Side-chain changes in an antibody against a bacterial DUF1858 protein

The antibody covered a surface of helices and loops on a bacterial DUF1858 domain-containing protein, where methionines and prolines lay among acidic and basic side chains. Every structure and outcome described here was computed, and none was measured.

The target sequence was: MTEAEIRGSTTIVELLKRYPDGRAARLMSDLNWACAHCGGAFHEPLTMAAKRHARDPMAVLHAFRALEQGGPSPDQVEAARRMVE

The starting heavy and light variable domains were: VH: QITLKESGPTLVKPTQTLTLTCTVSGFSLTLSYVNWIRQPPGKALEWLGVIFGDGGTGYNAAFMSRLTITKDNSKNQVVLTMNNMDPVDTATYYCARDEFLGDSSVFGYWGQGTLVTVSS VL: DIQMTQSPSSLSASVGDRVTITCKASQDIYRFLAWYQQKPGKAPKLLIYDASSRHTGVPDRFSGSGYGTDFTFTISSLQPEDIATYFCQQTLDSHSTFGQGTKLEIK

Backbone model:
Amino acid sequence: MTEAEIRGSTTIVELLKRYPDGRAARLMSDLNWACAHCGGAFHEPLTMAAKRHARDPMAVLHAFRALEQGGPSPDQVEAARRMVE
Amino acid sequence: QITLKESGPTLVKPTQTLTLTCTVSGFSLTLSYVNWIRQPPGKALEWLGVIFGDGGTGYNAAFMSRLTITKDNSKNQVVLTMNNMDPVDTATYYCARDEFLGDSSVFGYWGQGTLVTVSS
Amino acid sequence: DIQMTQSPSSLSASVGDRVTITCKASQDIYRFLAWYQQKPGKAPKLLIYDASSRHTGVPDRFSGSGYGTDFTFTISSLQPEDIATYFCQQTLDSHSTFGQGTKLEIK
């Protein structure tokens, strides 16, 4: 069965629910994304979250899309962690 | 049916503070992002800033020293405050709600706009 | 800032013509580009998102293409109601920026 592709419009809560084994939460932690303080942060779309954390939205998308295939790789994580101006 | 409507003064004197209110209907401000965007007569749209569902804000760096966006979720109101107005700030001011489509955040819903003239 | 340079600034065409407008971004914005229509006295209306996807209810004569820095908006067969100014917008950066617009007139 083909899962719908993760998009920039996919919300944080949708990602957490999609991967109940914690792989999405672990990736968010690896990106230094803390969502502990904000009730609204769970409803934030993925590419908006990337922009709020000063990250390249495409690199973030690639990293989260890789979760289904047993990734992301260390290189994908680093690309998604890199701050952009 | 989703609506946004800008209201406030249409004439402001130089150095005064502009306050505009965006009144929204058909959606919750706690789950949506509202932006302020302006258009000087005959010129390109300029994004001013956004207020997020949680109340956090992002501002255009060119305006952030004199720009504040706030909201009252229970009143369905988003408020733009812009200090030290100048004649070059004459523009139509819009509020717009983000729509998240595919990989993009775009402005899918707009108010009708309100023209603000800054002159002595 | 990511600068969006749009061309032409104006153009005149006949009903039924194919119309092409271009936008160039000052840096790679991947497919994070939208197109808007703005009729006189009205707010912009979203037509295209993600460079090539039509927004709901947008007629199929409107299309977009491109990736990276060079983007194209096309009206395949111009209709009288298409008189408007058309804008591109980069959607990569939270500080969103717009092209200066293309004013389209019908001969």
């Amino acid at each position: 069965m083909t899962e719908a592709e993760i998009r920039g419009s996919t919300t944080i809560v949708e990602l957490l629910k999609r991967y109940p084994d914690g792989r999405a939460a672990r990736l968010m932690s690896d990106l230094n994304w803390a969502c502990a303080h904000c009730g609204g942060a769970f409803h934030e779309p993925l590419t908006m979250a990337a922009k709020r954390h000063a990250r390249d939205p495409m690199a973030v998308l690639h990293a989260f899309r890789a979760l289904e295939q047993g990734g992301p790789s260390p290189d994908q994580v680093e690309a998604a962690r890199r701050m952009v101006e | 049916q989703i609506t946004l409507k800008e209201s406030g003064p249409t004439l402001v004197k130089p150095t005064q503070t502009l306050t505009l209110t965006c009144t929204v209907s058909g959606f919750s401000l706690t789950l949506s992002y509202v932006n302020w965007i302006r258009q000087p007569p005959g010129k390109a749209l300029e994004w001013l800033g956004v207020i997020f569902g949680d109340g956090g804000t992002g501002y255009n760096a060119a305006f952030m020293s004199r720009l504040t966006i706030t909201k009252d979720n229970s009143k369905n109101q988003v408020v733009l405050t812009m200090n030290n107005m100048d004649p070059v700030d004459t523009a139509t001011y819009y509020c717009a709600r983000d729509e998240f489509l595919g990989d993009s955040s775009v402005f899918g819903y707009w108010g009708q706009g309100t023209l603000v003239t800054v002159s002595s | 800032d990511i600068q969006m340079t749009q061309s032409p600034s104006s153009l005149s065409a006949s009903v039924g013509d194919r119309v092409t407008i271009t936008c160039k971004a000052s840096q790679d914005i991947y497919r994070f580009l939208a197109w808007y229509q703005q009729k006189p006295g009205k707010a912009p209306k979203l037509l295209i998102y993600d460079a090539s996807s039509r927004h709901t209810g947008v007629p199929d004569r409107f299309s977009g293409s491109g990736y990276g820095t060079d983007f194209t908006f096309t009206i395949s067969s111009l209709q009288p109601e298409d008189i408007a100014t058309y804008f591109c917008q980069q959607t990569l950066d939270s500080h969103s920026t717009f092209g200066q617009g293309t004013k389209l007139e019908i001969k």

Numbering is sequential along each chain. Antibody residues are marked heavy or light, and all others belong to the target. The starting design served as the initial running best.

Trial 1 combined light Y30R and S94P. Light Tyr30 had hydrogen-bonded to target Asp56 and rested against Met58, while light Ser94 lay against Lys51. Computed binding went down. The variant could not be placed reliably on the target, so its contacts were unknown and neither change could be singled out.

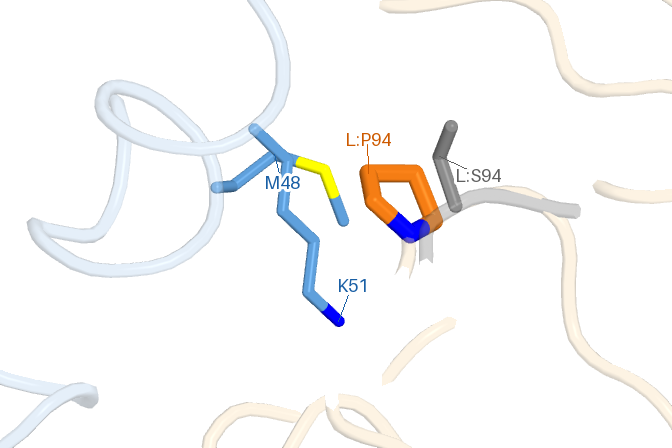
Light S94P, laid onto the earlier design's pose near target Met48 and Lys51, with the old side chain gray, the new one orange and target residues blue. The close-ups each come from a single predicted structure, whose polar contacts are dashed; the text counts only contacts that most of the models share.

Trial 2 paired heavy F100I with light S94D, replacing a ring that touched target Ser9 and Pro45 and the serine beside Lys51. This was a poorer predicted binder. No dependable complex emerged; the smaller, branched isoleucine may have covered the target loops less well, but the aspartate could also have been responsible.

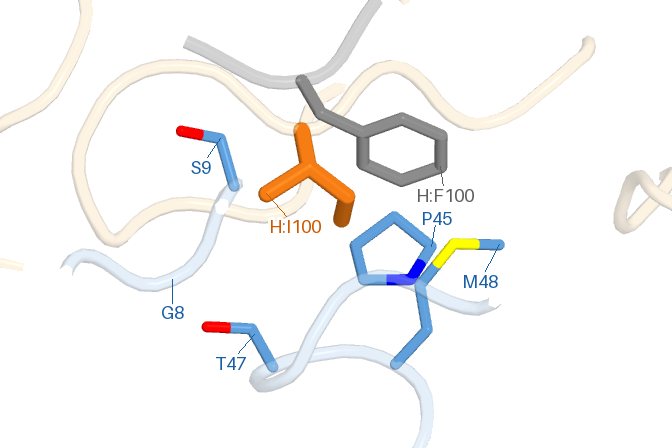
Heavy F100I with target Ser9, Pro45, Thr47 and Met48.

Trial 3 made heavy D98A and light R31Y. Heavy Asp98 had only grazed target Met48, and light Arg31 had no consistent partner. Computed binding went up, and both changes were carried forward. Light Tyr31 now lay against Met58, heavy Ala98 made no lasting contact, and heavy Asp103 gained contact with Gly8. Aromatic rings suit methionine's polarizable sulfur, which may explain the gain, though removing the aspartate could have contributed.

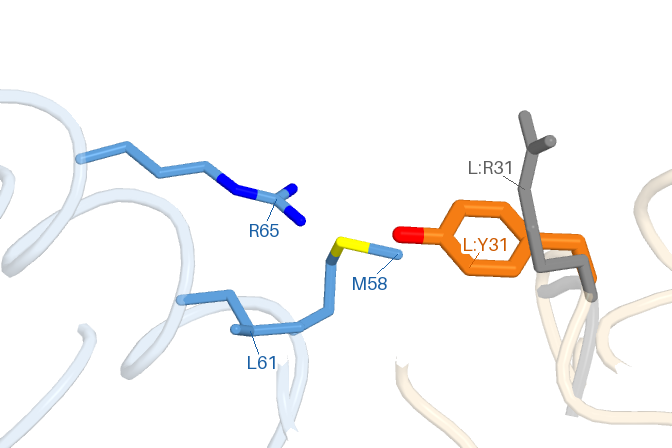
Light R31Y with target Met58, Leu61 and Arg65.

Trial 4 introduced light Y30F and Y31F. Both tyrosines had touched target Met58, and light Tyr30 also bonded to Asp56. The pair was predicted to be deleterious. Both rings stayed on Met58 and the backbone of light Leu92 gained a hydrogen bond to Lys51, but the Asp56 bond disappeared with the hydroxyl, probably the main cost.

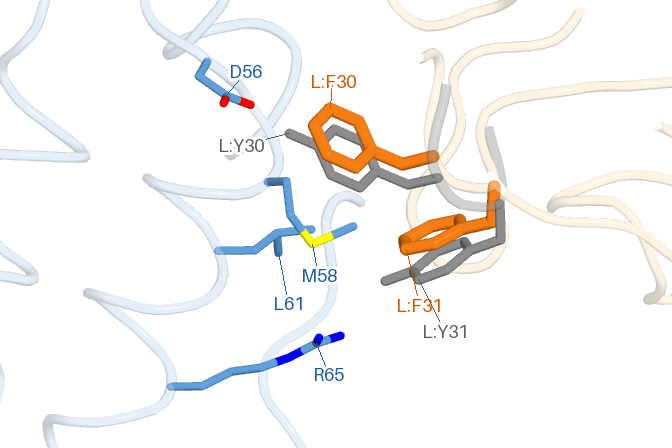
Light Y30F and Y31F with target Asp56, Met58, Leu61 and Arg65.

Trial 5 tested light Y30I alone, replacing the tyrosine that spanned target Asp56 and Met58. By the model, this variant was far less likely to bind. Its placement was uncertain, but isoleucine has neither a hydroxyl for the carboxylate nor a flat face for the methionine, and plausibly failed at both jobs.

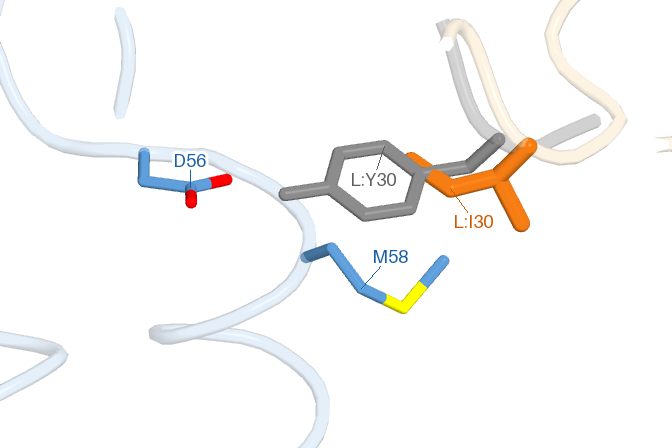
Light Y30I with target Asp56 and Met58.

Trial 6 made heavy L31Y and L101I. The first leucine had leaned on target His43, and the second brushed Ser9. The changes were predicted to be about neutral and were not kept. Each replacement reproduced its predecessor's contact, suggesting some tolerance at both positions.

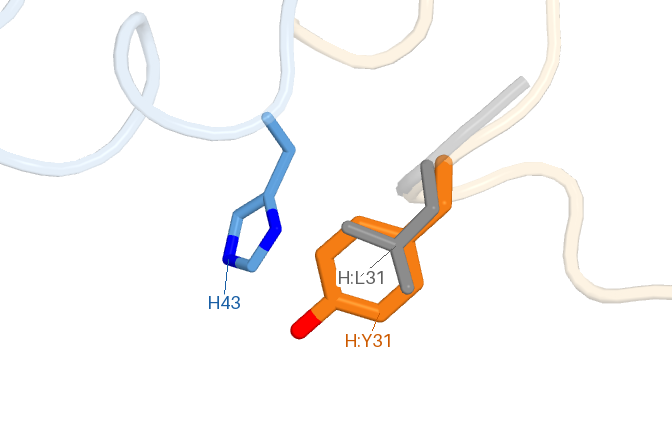
Heavy L31Y with target His43.

Trial 7 combined light Y31I and L92F, where the tyrosine had covered target Met58 and the leucine Pro57. The variant was inferior by the score. Light Phe92 still met Pro57, but light Ile31 hardly reached Met58. Losing the ring on that methionine seemed the likelier cause, although it was not tested alone.

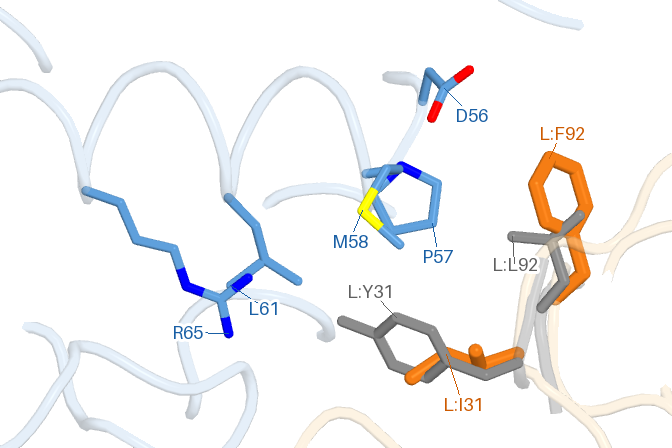
Light L92F and Y31I with target Asp56, Pro57, Met58 and Leu61.

Trial 8 introduced light D93T and S94L in the third light-chain binding loop. In the running best, both old residues only skimmed target Lys51. Computed binding rose sharply, and both changes were kept. The new contacts were faint: light Thr93 brushed Lys51, and light Leu94 brushed Met48 and Lys51. Elsewhere, heavy Phe52 gained packing against Met48 and light Tyr30 against Asp56. Leucine may have suited the nonpolar parts of methionine and lysine and helped the interface settle, but the direct contacts did not explain so large a gain.

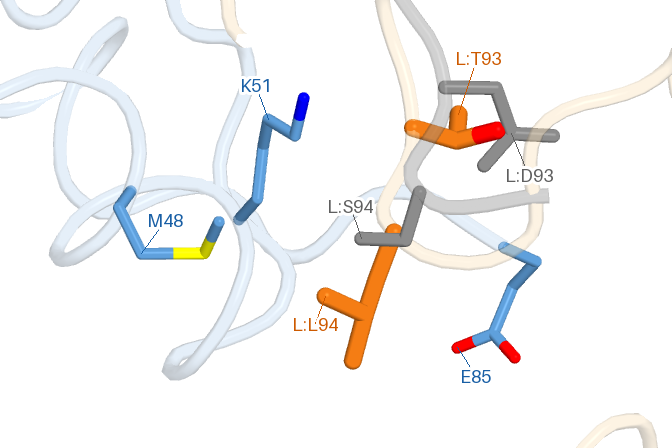
Light S94L and D93T with target Met48, Lys51 and Glu85.

Trial 9 made heavy G53A. This glycine had no regular target contact, but sat between heavy Phe52 and heavy Asp54, which engaged Arg52 in the starting design. The result was a better predicted binder and became the running best. The alanine also stayed off the target, while heavy Phe100 gained contact with Thr47. The effect was presumably indirect, perhaps because alanine restricted a flexible loop.

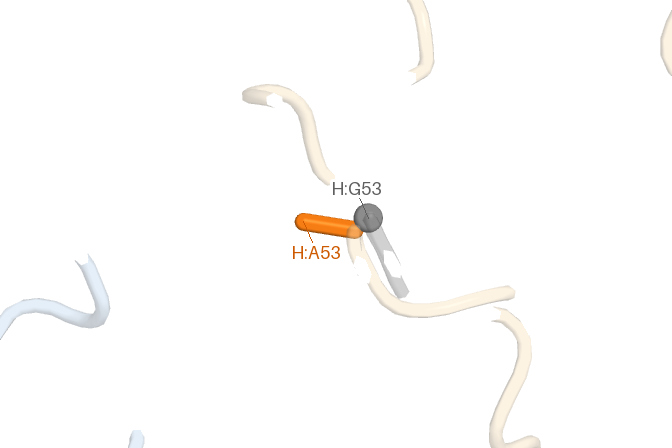
Heavy G53A, with no target residue near enough to draw.

Trial 10 paired light F32I with T93E. Light Phe32 had covered target Pro57 and Met58, while light Thr93 grazed Lys51 and Glu85. Computed binding fell steeply. Light Ile32 retained only Met58, and light Glu93 merely brushed Lys51. Target Thr47 lost its contact with heavy Phe100 and its bond to the heavy Asp103 backbone, and light Tyr30 lost its packing against Asp56. Removing the ring may have loosened the wider fit; a new acid near Glu85 may also have hurt.

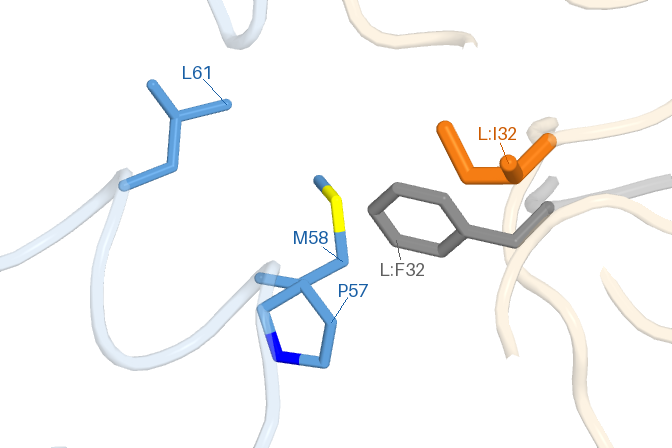
Light F32I with target Pro57, Met58 and Leu61.

Trial 11 made heavy Y33K and light Y30W. Heavy Tyr33 had hydrogen-bonded to target Glu44 and nestled against it, Pro45 and Met48; light Tyr30 held Asp56 and Met58. The pair was predicted to be strongly deleterious. The model found no convincing arrangement. Presumably neither flexible lysine nor bulky tryptophan could copy a tyrosine's geometry beside an acid, though their effects were not separated.

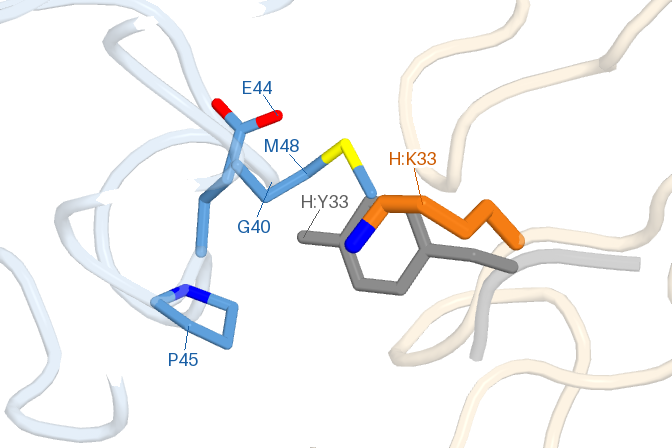
Heavy Y33K with target Gly40, Glu44, Pro45 and Met48.

Trial 12 combined light Y30F and L94I, altering the tyrosine on target Asp56 and Met58 and the leucine now resting on Lys51. This was a much poorer predicted binder. Light Phe30 touched both partners but lacked the hydrogen bond, and light Ile94 met Met48 and Lys51. Heavy Tyr33 lost packing against Glu44, as did heavy Phe100 against Thr47. As in trial 4, the missing hydroxyl was a likely cause, with isoleucine's branching possibly adding to it.

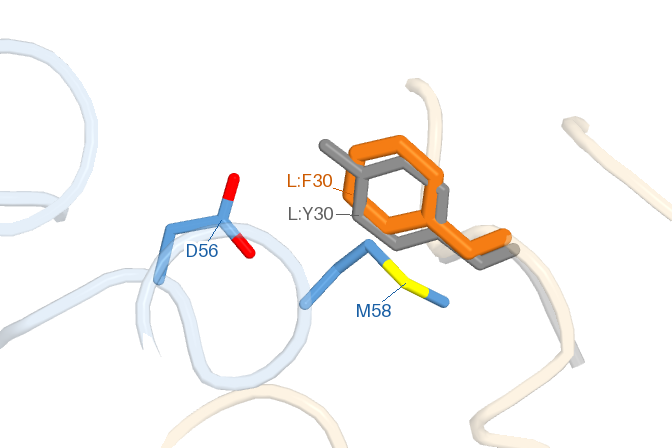
Light Y30F with target Asp56 and Met58.

Trial 13 introduced heavy S105W and light L92Q. The serine had lightly touched target Thr47, Met48 and Lys51, and the leucine sat on Pro57. The variant was far inferior by the score. Heavy Trp105 pressed on Met48, light Gln92 kept Pro57, and heavy Asp103 gained contact with Gly8. However, heavy Tyr33 lost both its bond and its packing with Glu44, and heavy Phe100 left Thr47. The large indole may have crowded its neighbors, while polar glutamine was probably a less suitable partner for proline.

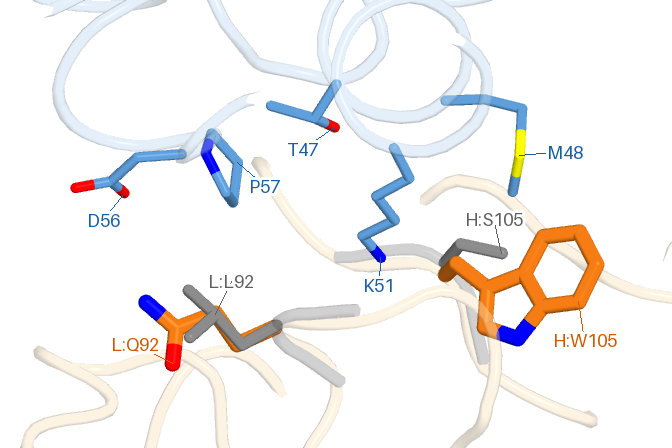
Light L92Q and heavy S105W with target Thr47, Met48, Lys51 and Pro57.

Trial 14 made heavy Y33L and G102L. The tyrosine had engaged target Glu44, Pro45 and Met48, while the glycine's backbone hydrogen-bonded to the backbones of Gly8 and Ser9 and to the Ser9 side chain. Computed binding went down greatly. The antibody moved on the target: heavy Leu33 just reached Glu14, and heavy Leu102 met Ala4, Ile6 and Thr10, with a backbone bond to Thr10. Light Phe32 gained Thr47, but heavy-chain contacts with His43, Met48 and Ser9 were lost. The close backbone pairing probably left no room for leucine, though the tyrosine's bond was gone too.

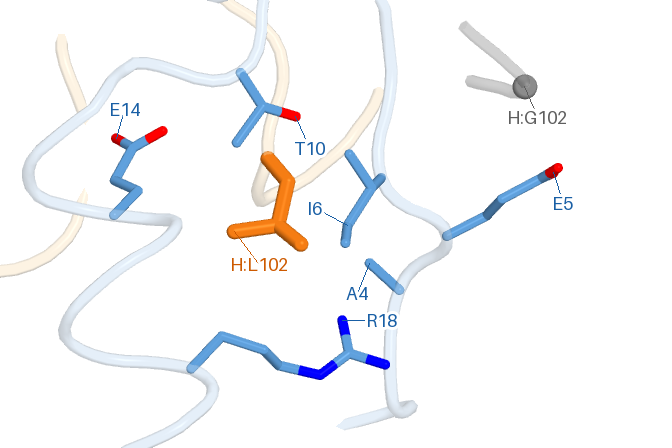
Heavy G102L, with the old binder laid onto the new pose near target Ala4, Ile6, Thr10 and Glu14.

Trial 15 paired heavy Y33F with G102L, again replacing the partners of target Glu44 and of Gly8 and Ser9. The model rated it much less likely to bind. It gave no trustworthy placement. Keeping the ring did not rescue the design, which was consistent with a need for the glycine, the hydroxyl or both.

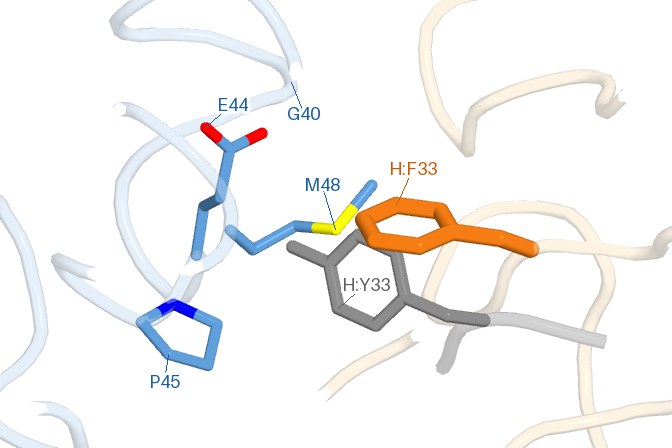
Heavy Y33F with target Gly40, Glu44, Pro45 and Met48.

The best design overall came from trial 9 and was a far better predicted binder than the start, with a confidently modelled interface. It carried heavy G53A and D98A and light R31Y, D93T and S94L: VH: QITLKESGPTLVKPTQTLTLTCTVSGFSLTLSYVNWIRQPPGKALEWLGVIFADGGTGYNAAFMSRLTITKDNSKNQVVLTMNNMDPVDTATYYCARAEFLGDSSVFGYWGQGTLVTVSS VL: DIQMTQSPSSLSASVGDRVTITCKASQDIYYFLAWYQQKPGKAPKLLIYDASSRHTGVPDRFSGSGYGTDFTFTISSLQPEDIATYFCQQTLTLHSTFGQGTKLEIK

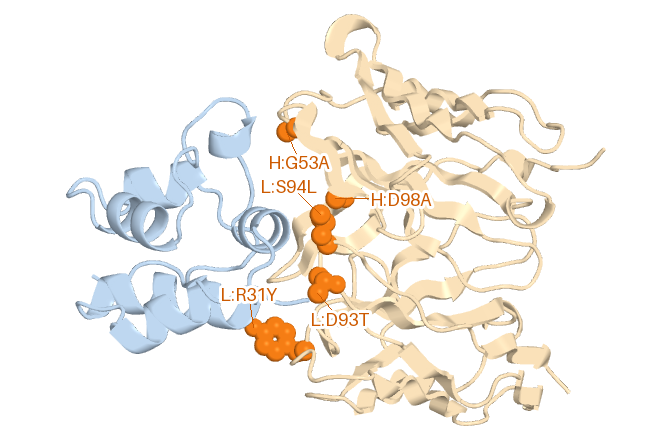
The whole final complex, with the target pale blue, the binder pale orange and side chains that differ from the start as orange spheres.

On the light chain, the predictions favored aromatic rings around target Pro57 and Met58: light Tyr30, with its hydroxyl on Asp56, alongside light Tyr31 and light Phe32. Leucines at light 92 and 94 covered Pro57 and Lys51, and the light Thr91 backbone bonded to Lys51. On the heavy chain, they favored tyrosine at 33 for Glu44, phenylalanines at 52 and 100 around Met48, glycine at 102 against Gly8 and Ser9, and alanine at 53 as indirect support. Aspartates that were never varied supplied salt bridges: heavy 54 to Arg52, heavy 103 to Arg7 and Arg65, and light 50 to Arg7. Every replacement of light Tyr30 came with lower computed binding. On the evidence of paired changes, the predictions also argued against replacing heavy Tyr33, trading interface rings for isoleucine, and adding bulk at heavy 102 or 105.